User: The target is the TGS domain of threonine--tRNA ligase from Acidobacterium capsulatum.

Target sequence: KQIQVTLPDGTVKTFPAGTTPFQVAESISPRLAQAAVVARIQTTQPAAATVTAGSEADSKTASEAAMYSAADPGAPRLVDLSTPLEEDVQLALLT

Starting antibody Fv, numbered sequentially along each chain: VH: EVTLKESGPALVKPTQTLTLTCTFSGFSLDAFLTEVGWIRQPPGKALEWLANIDYEDTKYYNPSLKNRLTISKDTSKNQVVLTMTNMDPVDTATYYCARIKNYKYTVWGQGTMVTVSS VL: DIQMTQSPSSLSASVGDRVTITCLASEDIRKELAWYQQKPGKAPKLLIYAADKLESGVPSRFSGSGSGTDYTLTISSLQPEDFATYYCQQTYTLHDTFGGGTKVEIK

The two are predicted to dock like this:
């Protein structure tokens, strides 16, 4: 019951499912955990799935909607640092 | 392979401005939690931190030297530049640049000796 | 600013000795402490980070320990290449701070 978390530098770390972005930050450094405010996550996708996303609508409006929508699990979204991670994700820790 | 190399004058006269360039390879300064820092070491003495610049272009300066130091980066050239004004013989030291990753000084340049004398 | 007090300032030891160096922080640094080795004429080299984690490529005879304000670097069996100056550094706050150094000399 392990998940793979990909960090912004491409590093992949393995954690138990249910690990939070705060715990990921703390595993890197307590200093980072104190500085982080919010996390941006995106479910890791097969390369073929990302090709169809090249159709560009108003990226500002679409990006905001994707951040708050649960209807597209592959879209990037902002989450609290306490949000349990249950699947493989790409994770950015925003400070 | 990550490398850094310091360049600049070996001899500076009192009151002049020192400009040091750190040229690096093997990493991007825009990468997450990456910084380049400058540290000096007077002959026979301890390390003294000078300044850092991080991946978000935030600059940090030793408070005791703050008014004399300026740090900047040029990511396209893989360079970080430090200037230090009003040099004095007490500033004679070996000057190092180093890569900081996850708040640790992971790789250091070989250092360049700067002598301040008339 | 956090002050780092390193002791001893120097020590003499023989090959094979167990060597212990201490570093005291003026306040809790949450194990955000690194140890560096510097040989004469050379740049420092990272040995230990996060108080007790060994940097890749560093021999296992080096170990770190501690929490809160008190930290220790131990060399379990001193080798000829270990005669050097060692520095601790707190990495918890924005203004990085190094200890004053400990010179390890051949007896």
């Amino acid at each position: 019951k392990q998940i793979q978390v990909t960090l912004p530098d491409g590093t992949v770390k393995t954690f138990p499912a249910g690990t939070t972005p705060f715990q990921v930050a703390e595993s890197i450094s307590p200093r980072l955990a104190q500085a982080a405010v919010v996390a941006r996550i995106q479910t890791t996708q097969p390369a073929a799935a990302t090709v169809t996303a090249g159709s560009e609508a108003d990226s500002k409006t679409a990006s905001e909607a994707a951040m708050y929508s649960a209807a597209d699990p592959g879209a990037p979204r902002l989450v609290d640092l306490s949000t349990p991670l249950e699947e493989d994700v790409q994770l950015a820790l925003l400070t | 392979e990550v490398t850094l190399k310091e360049s600049g004058p070996a001899l500076v006269k009192p009151t002049q401005t020192l400009t040091l360039t750190c040229t690096f390879s093997g990493f991007s300064l825009d990468a997450f939690l990456t910084e380049v820092g400058w540290i000096r070491q007077p002959p026979g003495k301890a390390l003294e931190w000078l300044a850092n610049i991080d991946y978000e272009d935030t600059k940090y300066y030793n408070p005791s030297l703050k008014n004399r130091l300026t740090i900047s980066k040029d990511t396209s050239k893989n360079q970080v530049v430090l200037t230090m004004t009003n040099m004095d013989p007490v500033d004679t030291a070996t000057y190092y640049c180093a890569r900081i990753k996850n708040y640790k000084y992971t790789v250091w340049g070989q250092g360049t000796m700067v002598t301040v004398s008339s | 600013d956090i002050q780092m007090t390193q002791s001893p300032s120097s020590l003499s030891a023989s090959v094979g000795d167990r060597v212990t160096i201490t570093c005291l922080a003026s306040e809790d640094i949450r194990k955000e402490l690194a140890w560096y080795q510097q040989k004469p004429g050379k740049a420092p080299k990272l040995l230990i980070y996060a108080a007790d984690k060994l940097e890749s490529g560093v021999p296992s005879r080096f170990s770190g320990s501690g929490s809160g304000t008190d930290y220790t670097l131990t060399i379990s069996s001193l080798q000829p290449e270990d005669f050097a100056t060692y520095y601790c550094q707190q990495t918890y706050t924005l203004h990085d701070t190094f200890g004053g150094g400990t010179k390890v000399e051949i007896k």

Advisor: All structures and effects on binding described here are computed predictions, not measurements.

User: I'm deciding whether to order the VL Y92Q variant. Does it bind better or worse than the starting design?

Advisor: Worse; predicted binding drops. VL Tyr92, in CDR-L3, only grazes target Arg31 and Gln34, yet with glutamine the complex has no reliable pose. The ring may help shape the loop, but its sparse contacts don't explain the loss.

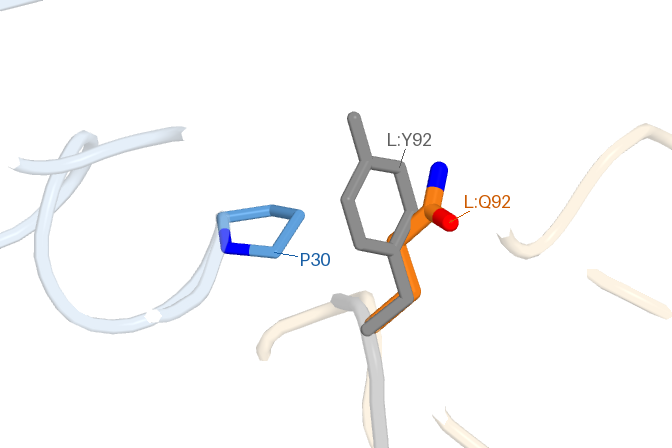
VL Y92Q near target Pro30, with the old binder laid onto the new pose, the old side chain gray, the new one orange and target residues blue. Here and below, any dashes link polar atoms that lie close in one sampled model; a bond that most other predictions lack is treated as absent in the text.

User: What happens when the binder carries VL Y92D?

Advisor: Binding is expected to deteriorate. Aspartate might seem a natural partner for nearby target Arg31, but no dependable binding arrangement emerges. Both smaller polar replacements fall short, suggesting that tyrosine's bulk or aromatic character matters.

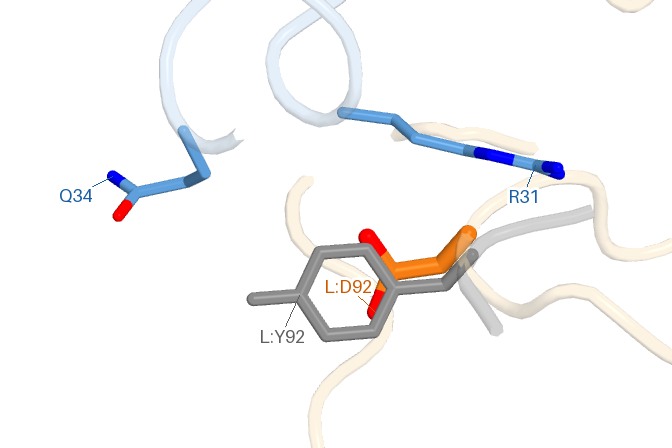
VL Y92D with target Arg31 and Gln34.

User: Is VH Y55Q something I'd regret ordering?

Advisor: Not really; predicted binding is about unchanged. VH Tyr55, in CDR-H2, brushes target Thr95, while glutamine makes no lasting contact. VH Phe32 shifts its packing from target Leu32 to Asp9, and VL Arg30 loses its salt bridge to target Glu26. With no net benefit, the starting design remains the current lead.

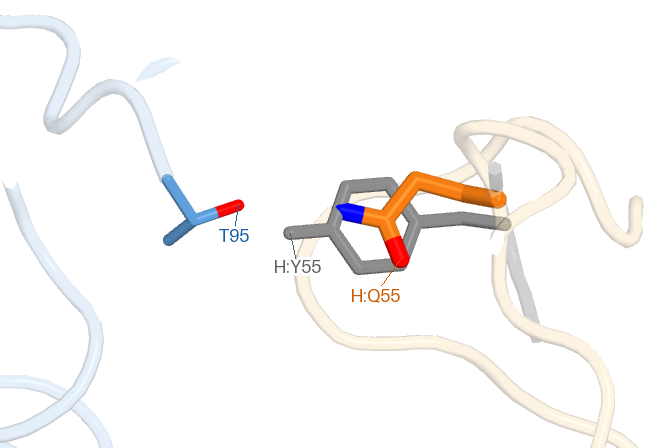
VH Y55Q with target Thr95.

User: Would you expect VL T93E to help the binder engage the target?

Advisor: No, modelled engagement seems unaffected. VL Thr93, in CDR-L3, hydrogen-bonds through its backbone to target Arg31. Glutamate hardly meets that arginine, despite the complementary charge. The VL Arg30 salt bridge also goes, as do the contacts of VL Glu32 with target Pro30 and the Arg31 backbone. Why these losses cost so little is unclear; threonine stays.

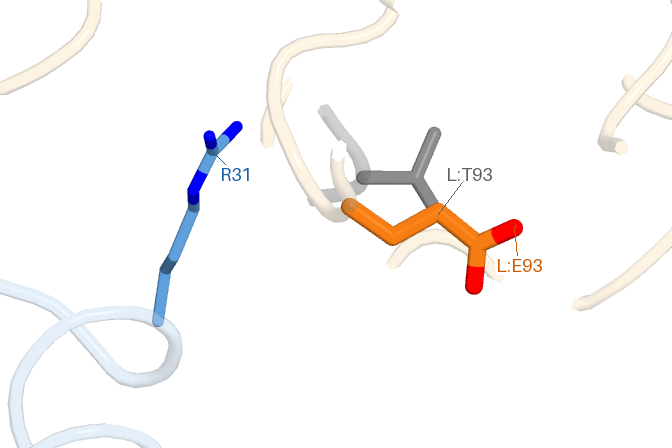
VL T93E with target Arg31.

User: Hypothetically, would VH Y103W make binding worse or better?

Advisor: Neither, by prediction. Either ring at this CDR-H3 position lies against target Ser29, Arg31 and Leu32. Tryptophan adds a hydrogen bond to Ser29, and VH Glu35 gains a salt bridge to Arg31, but VL Glu32 loses its hydrogen bonds to both. VH Phe32 trades target Leu32 for Leu7 and Asp9. The gains and losses plausibly cancel, and tyrosine is retained.

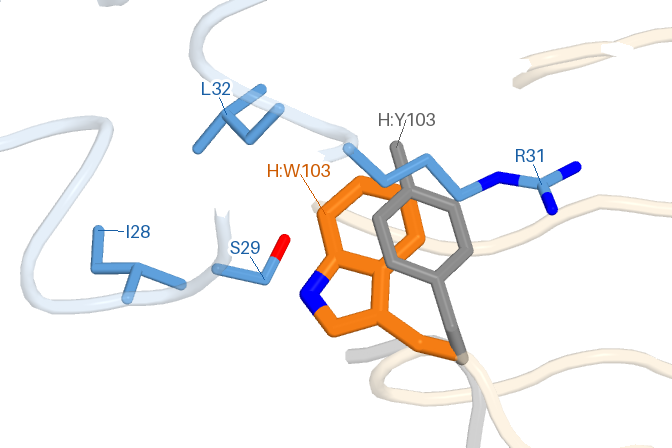
VH Y103W with target Ile28, Ser29, Arg31 and Leu32.

User: Does the binder bind better with VL T91N?

Advisor: Yes, slightly better in the prediction, and this becomes the current lead. Threonine and asparagine at this CDR-L3 position both hydrogen-bond to target Arg31 through their backbone, and VH Phe32 loses its packing against target Leu32. These contacts don't account for the small gain.

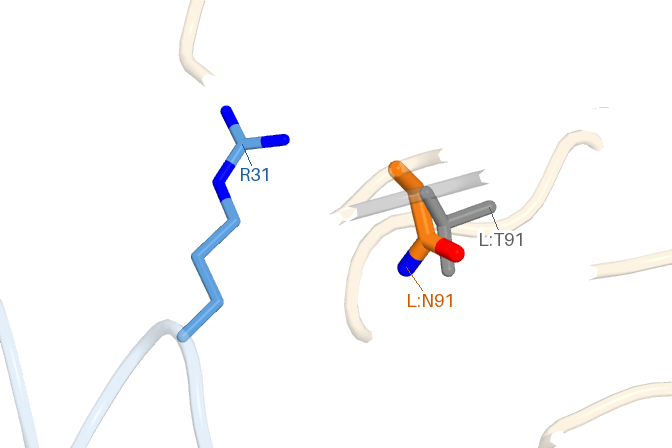
VL T91N with target Arg31.

User: I'm considering ordering VL R30F on top of that. Is it better or worse than the current lead?

Advisor: Worse; computed binding drops. VL Arg30, in CDR-L1, forms a salt bridge with target Glu26 and rests against Pro30. Phenylalanine has no charge to offer and only skims the proline. VL Tyr92 also loses a hydrogen bond to target Gln34. A neutral ring seems poorly suited to this spot beside an acidic residue.

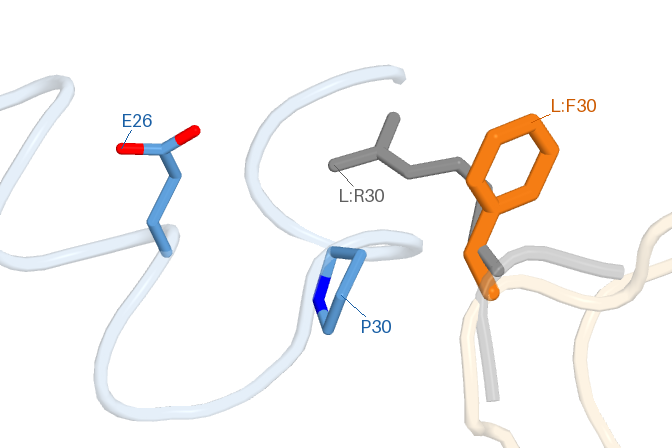
VL R30F with target Glu26 and Pro30.

User: What happens to binding with VL E32S?

Advisor: It is predicted to stay level, so glutamate remains. VL Glu32, in CDR-L1, hydrogen-bonds to target Ser29 and packs against Pro30, whereas serine scarcely reaches Pro30. The VL Arg30 salt bridge and the VL Asn91 backbone bond disappear too. New packing may compensate, with VH Asn102 meeting target Ile28 and VL Tyr92 meeting target Gln34.

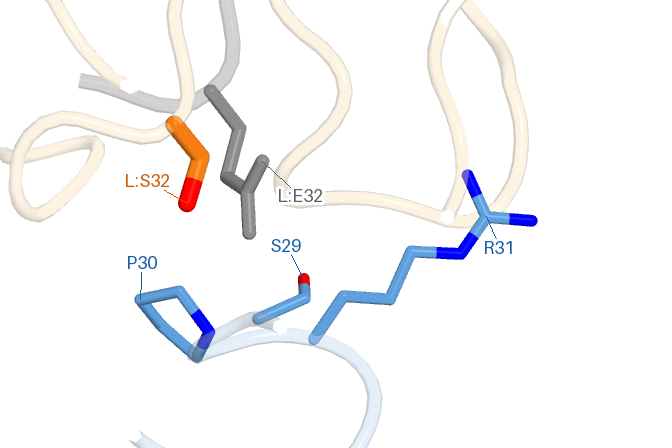
VL E32S with target Ser29, Pro30 and Arg31.

User: Would I regret ordering VL R30H?

Advisor: Probably; predicted binding gets worse. Where arginine engages target Glu26 and Pro30, histidine leaves the binder's placement uncertain. It is shorter and mostly uncharged at neutral pH, so it likely replaces neither arginine's reach nor its charge.

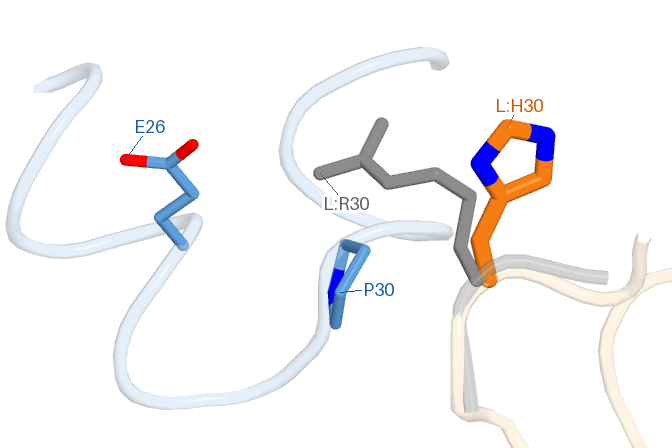
VL R30H with target Glu26 and Pro30.

User: Would you expect VL N91Q to help?

Advisor: No, it is expected to hinder engagement. VL Asn91 makes a backbone hydrogen bond to target Arg31, while the glutamine variant has no trustworthy pose. Glutamine carries the same amide one carbon farther out, so space in this part of the loop may be limited.

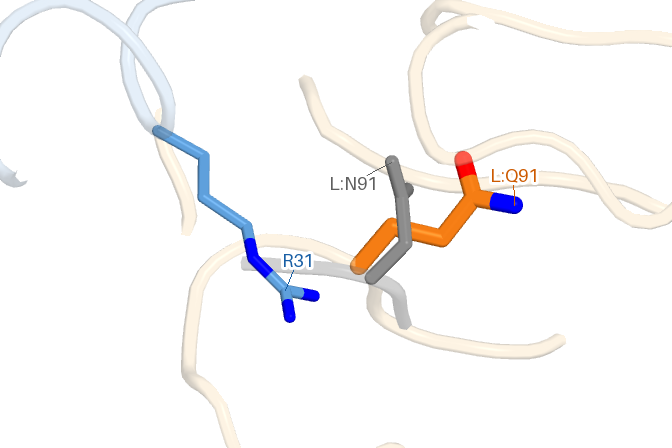
VL N91Q with target Arg31.

User: Would VL R30K make binding worse or better?

Advisor: Neither, as modelled, and arginine stays. Lysine loses the salt bridge to target Glu26 and only brushes Pro30, which VL Glu32 also stops packing against. Meanwhile, VH Phe32 gains packing with target Ile28, and VL Tyr92 with target Gln34. A flexible, positive side chain may matter more here than the particular salt bridge.

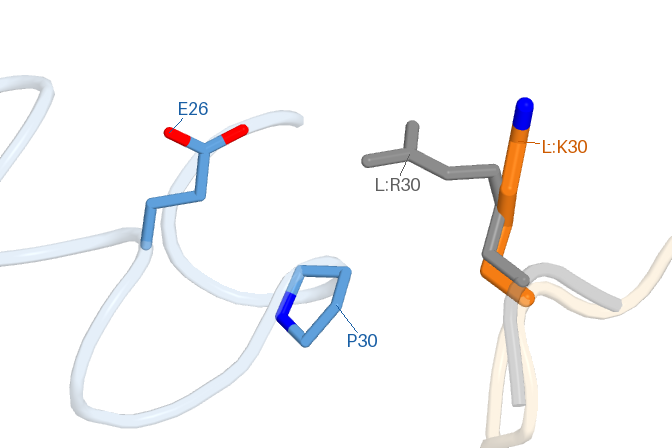
VL R30K with target Glu26 and Pro30.

User: Is binding better with VL E32A?

Advisor: No, it is predicted to be worse. Glutamate's contacts with target Ser29 and Pro30 give way to an unsettled complex. Serine is tolerated and differs from alanine only by a hydroxyl, which suggests that polarity counts for more than length here.

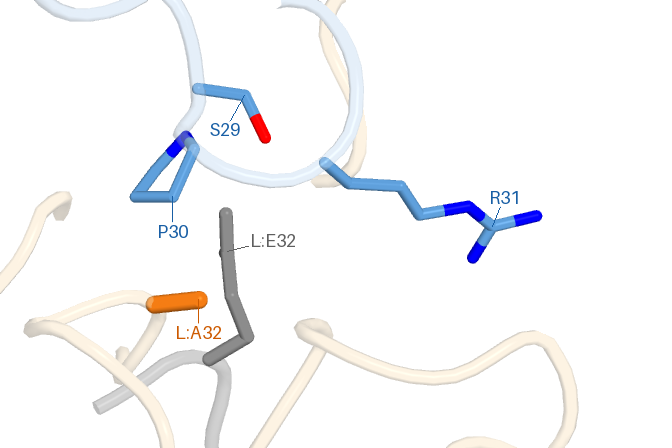
VL E32A with target Ser29, Pro30 and Arg31.

User: If I order VL R30W, should it bind better or worse than the current lead?

Advisor: Far worse; predicted binding drops sharply. No convincing pose replaces the one in which arginine meets target Glu26 and Pro30. Like phenylalanine and histidine, tryptophan puts a rigid ring in place of a flexible cation, and its greater bulk may explain the larger penalty.

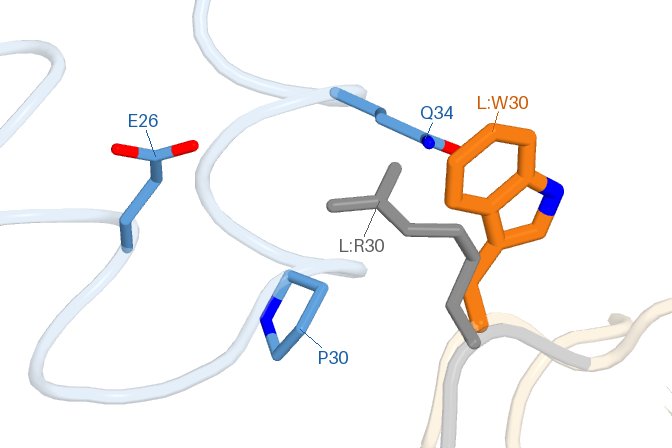
VL R30W with target Glu26, Pro30 and Gln34.

User: What happens when the binder carries VL N91D?

Advisor: Modelled binding deteriorates. Aspartate is about the size of asparagine, yet the pose with the backbone bond to target Arg31 is no longer assured. Another negative charge may be unwelcome in a region that already holds VL Glu32 and Asp96, even with the target's arginine nearby.

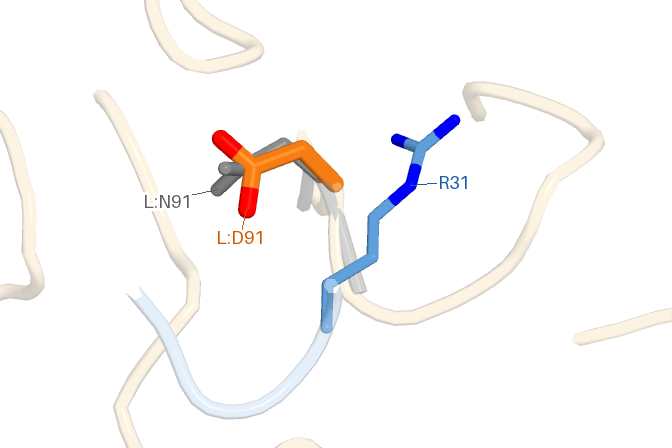
VL N91D with target Arg31.

User: Is VL E32I a replacement I'd regret?

Advisor: Probably; predicted binding gets much worse. Isoleucine's side chain cannot make glutamate's hydrogen bond to target Ser29, and the binder finds no well-defined placement. The loss exceeds that with alanine, perhaps because branched bulk adds crowding to the missing polarity.

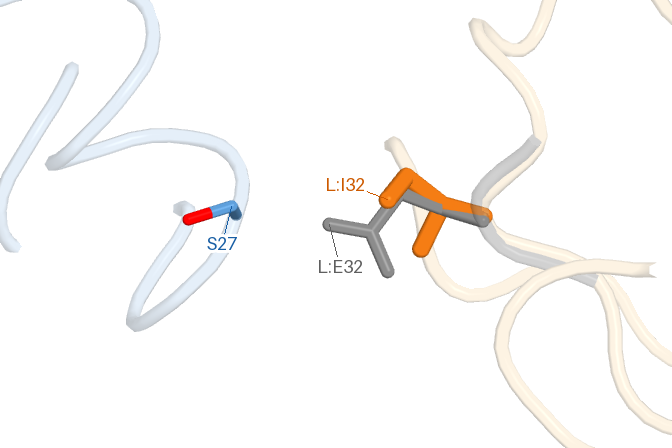
VL E32I near target Ser27, with the old binder laid onto the new pose.

User: Should VL E32Y help the binder engage?

Advisor: No, it is predicted to hinder engagement severely. The pose becomes unreliable, with nothing definite replacing glutamate's contacts to target Ser29 and Pro30. Tyrosine has a hydroxyl, as serine does, but carries it on a large ring that probably doesn't fit.

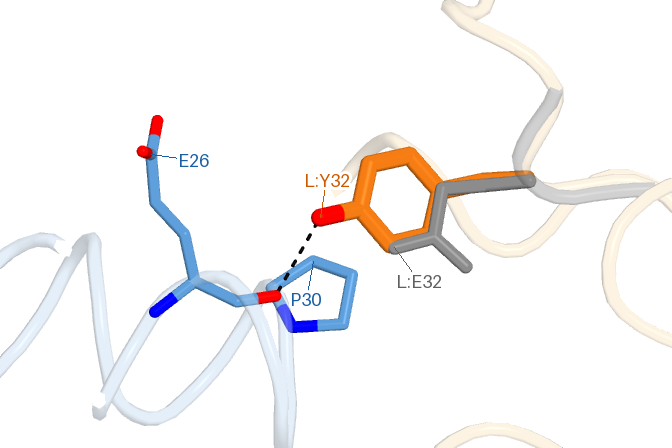
VL E32Y near target Glu26 and Pro30, with the old binder laid onto the new pose.

User: Hypothetically, would VH N102K make binding worse or better?

Advisor: Far better, by prediction, and it joins VL T91N in the current lead. VH Asn102, in CDR-H3, only grazes target Ile28, whereas lysine packs against it, plausibly using the hydrocarbon stretch of its long side chain. No new salt bridge appears.

Elsewhere, VH Phe32 gains packing with target Leu7, VH Asp54 hydrogen-bonds to target Thr95, and VH Tyr55 bonds to the backbone of target Leu93. Hydrogen bonds are lost from VH Glu56, VL Glu32 and VL Tyr92 to target Thr95, Ser29 and Gln34, respectively. This step may therefore owe part of its benefit to a wider resettling of the interface.

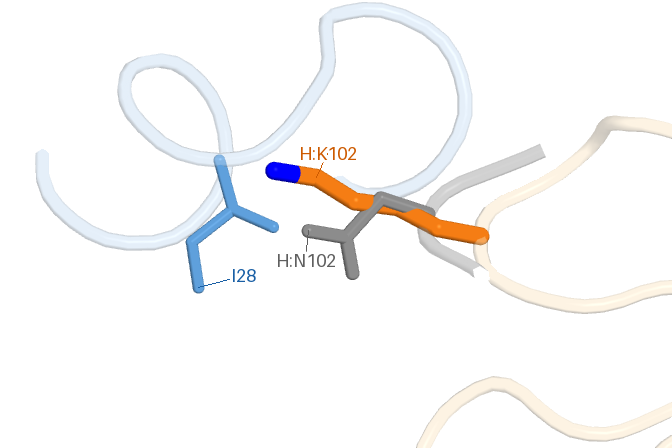
VH N102K with target Ile28.

User: Does that design bind better with VH Y55W?

Advisor: Yes, predicted binding is better, making this the current lead. Tyrosine's hydrogen bond to the target Leu93 backbone is exchanged for tryptophan packing against target Leu32 and Thr95. The broader ring probably buries enough nonpolar surface to outweigh the lost bond. Glutamine makes little difference at the earlier step, where tyrosine is hardly engaged, so a position that tolerates one replacement can still gain from another.

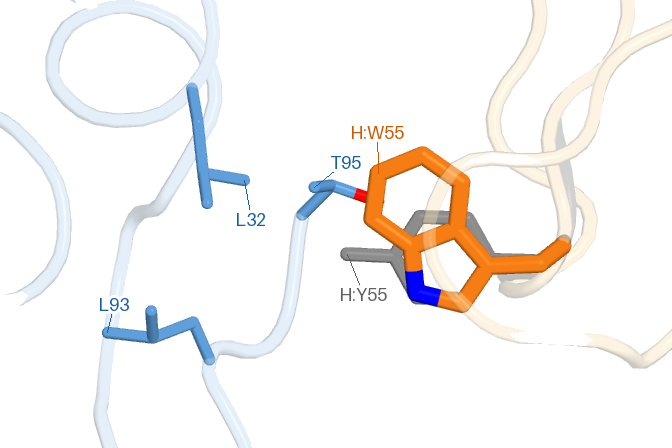
VH Y55W with target Leu32, Leu93 and Thr95.

User: Which design is best overall?

Advisor: The one carrying VL T91N + VH N102K + VH Y55W. It is predicted to bind far better than the starting design, with a confidently modelled interface.

Its sequence: VH: EVTLKESGPALVKPTQTLTLTCTFSGFSLDAFLTEVGWIRQPPGKALEWLANIDWEDTKYYNPSLKNRLTISKDTSKNQVVLTMTNMDPVDTATYYCARIKKYKYTVWGQGTMVTVSS VL: DIQMTQSPSSLSASVGDRVTITCLASEDIRKELAWYQQKPGKAPKLLIYAADKLESGVPSRFSGSGSGTDYTLTISSLQPEDFATYYCQQNYTLHDTFGGGTKVEIK

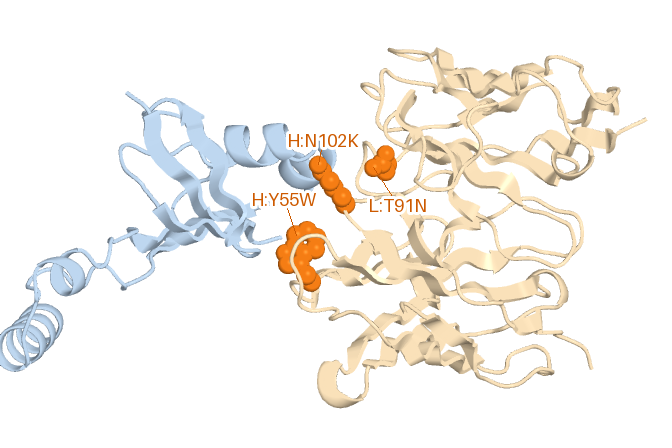
The whole final complex, with the target pale blue, the binder pale orange and the side chains that differ from the start as orange spheres.

User: What does this target want from a binder?

Advisor: From VH, the predictions favor aromatic or long side chains against the target's nonpolar surface. VH Phe32 covers target Leu7, Pro8, Asp9, Ile28 and Leu32, and VH Leu33, Trp55 and Tyr103 also gather around that Leu32. Lysine at VH 102 reaches target Ile28, and either tyrosine or tryptophan serves at VH 103. Polar VH Asp54 and Thr58 supply hydrogen bonds to target Thr95.

From VL, they favor complementary charges and backbone hydrogen bonds. VL Arg30 pairs with target Glu26, while VL Asp96 and the Thr93 backbone hold target Arg31. VL Tyr92 lies against target Pro30 and bonds through its backbone to Gln34, and VL Leu94 covers target Gln34 and Ala35. For positions never replaced, these roles rest on modelled contacts alone.

The predicted preferences in VL are a flexible cation at 30, glutamate or serine at 32, asparagine narrowly over threonine at 91, and tyrosine at 92. They argue against rings at 30, against alanine and especially isoleucine or tyrosine at 32, and against glutamine or aspartate at 91 or 92.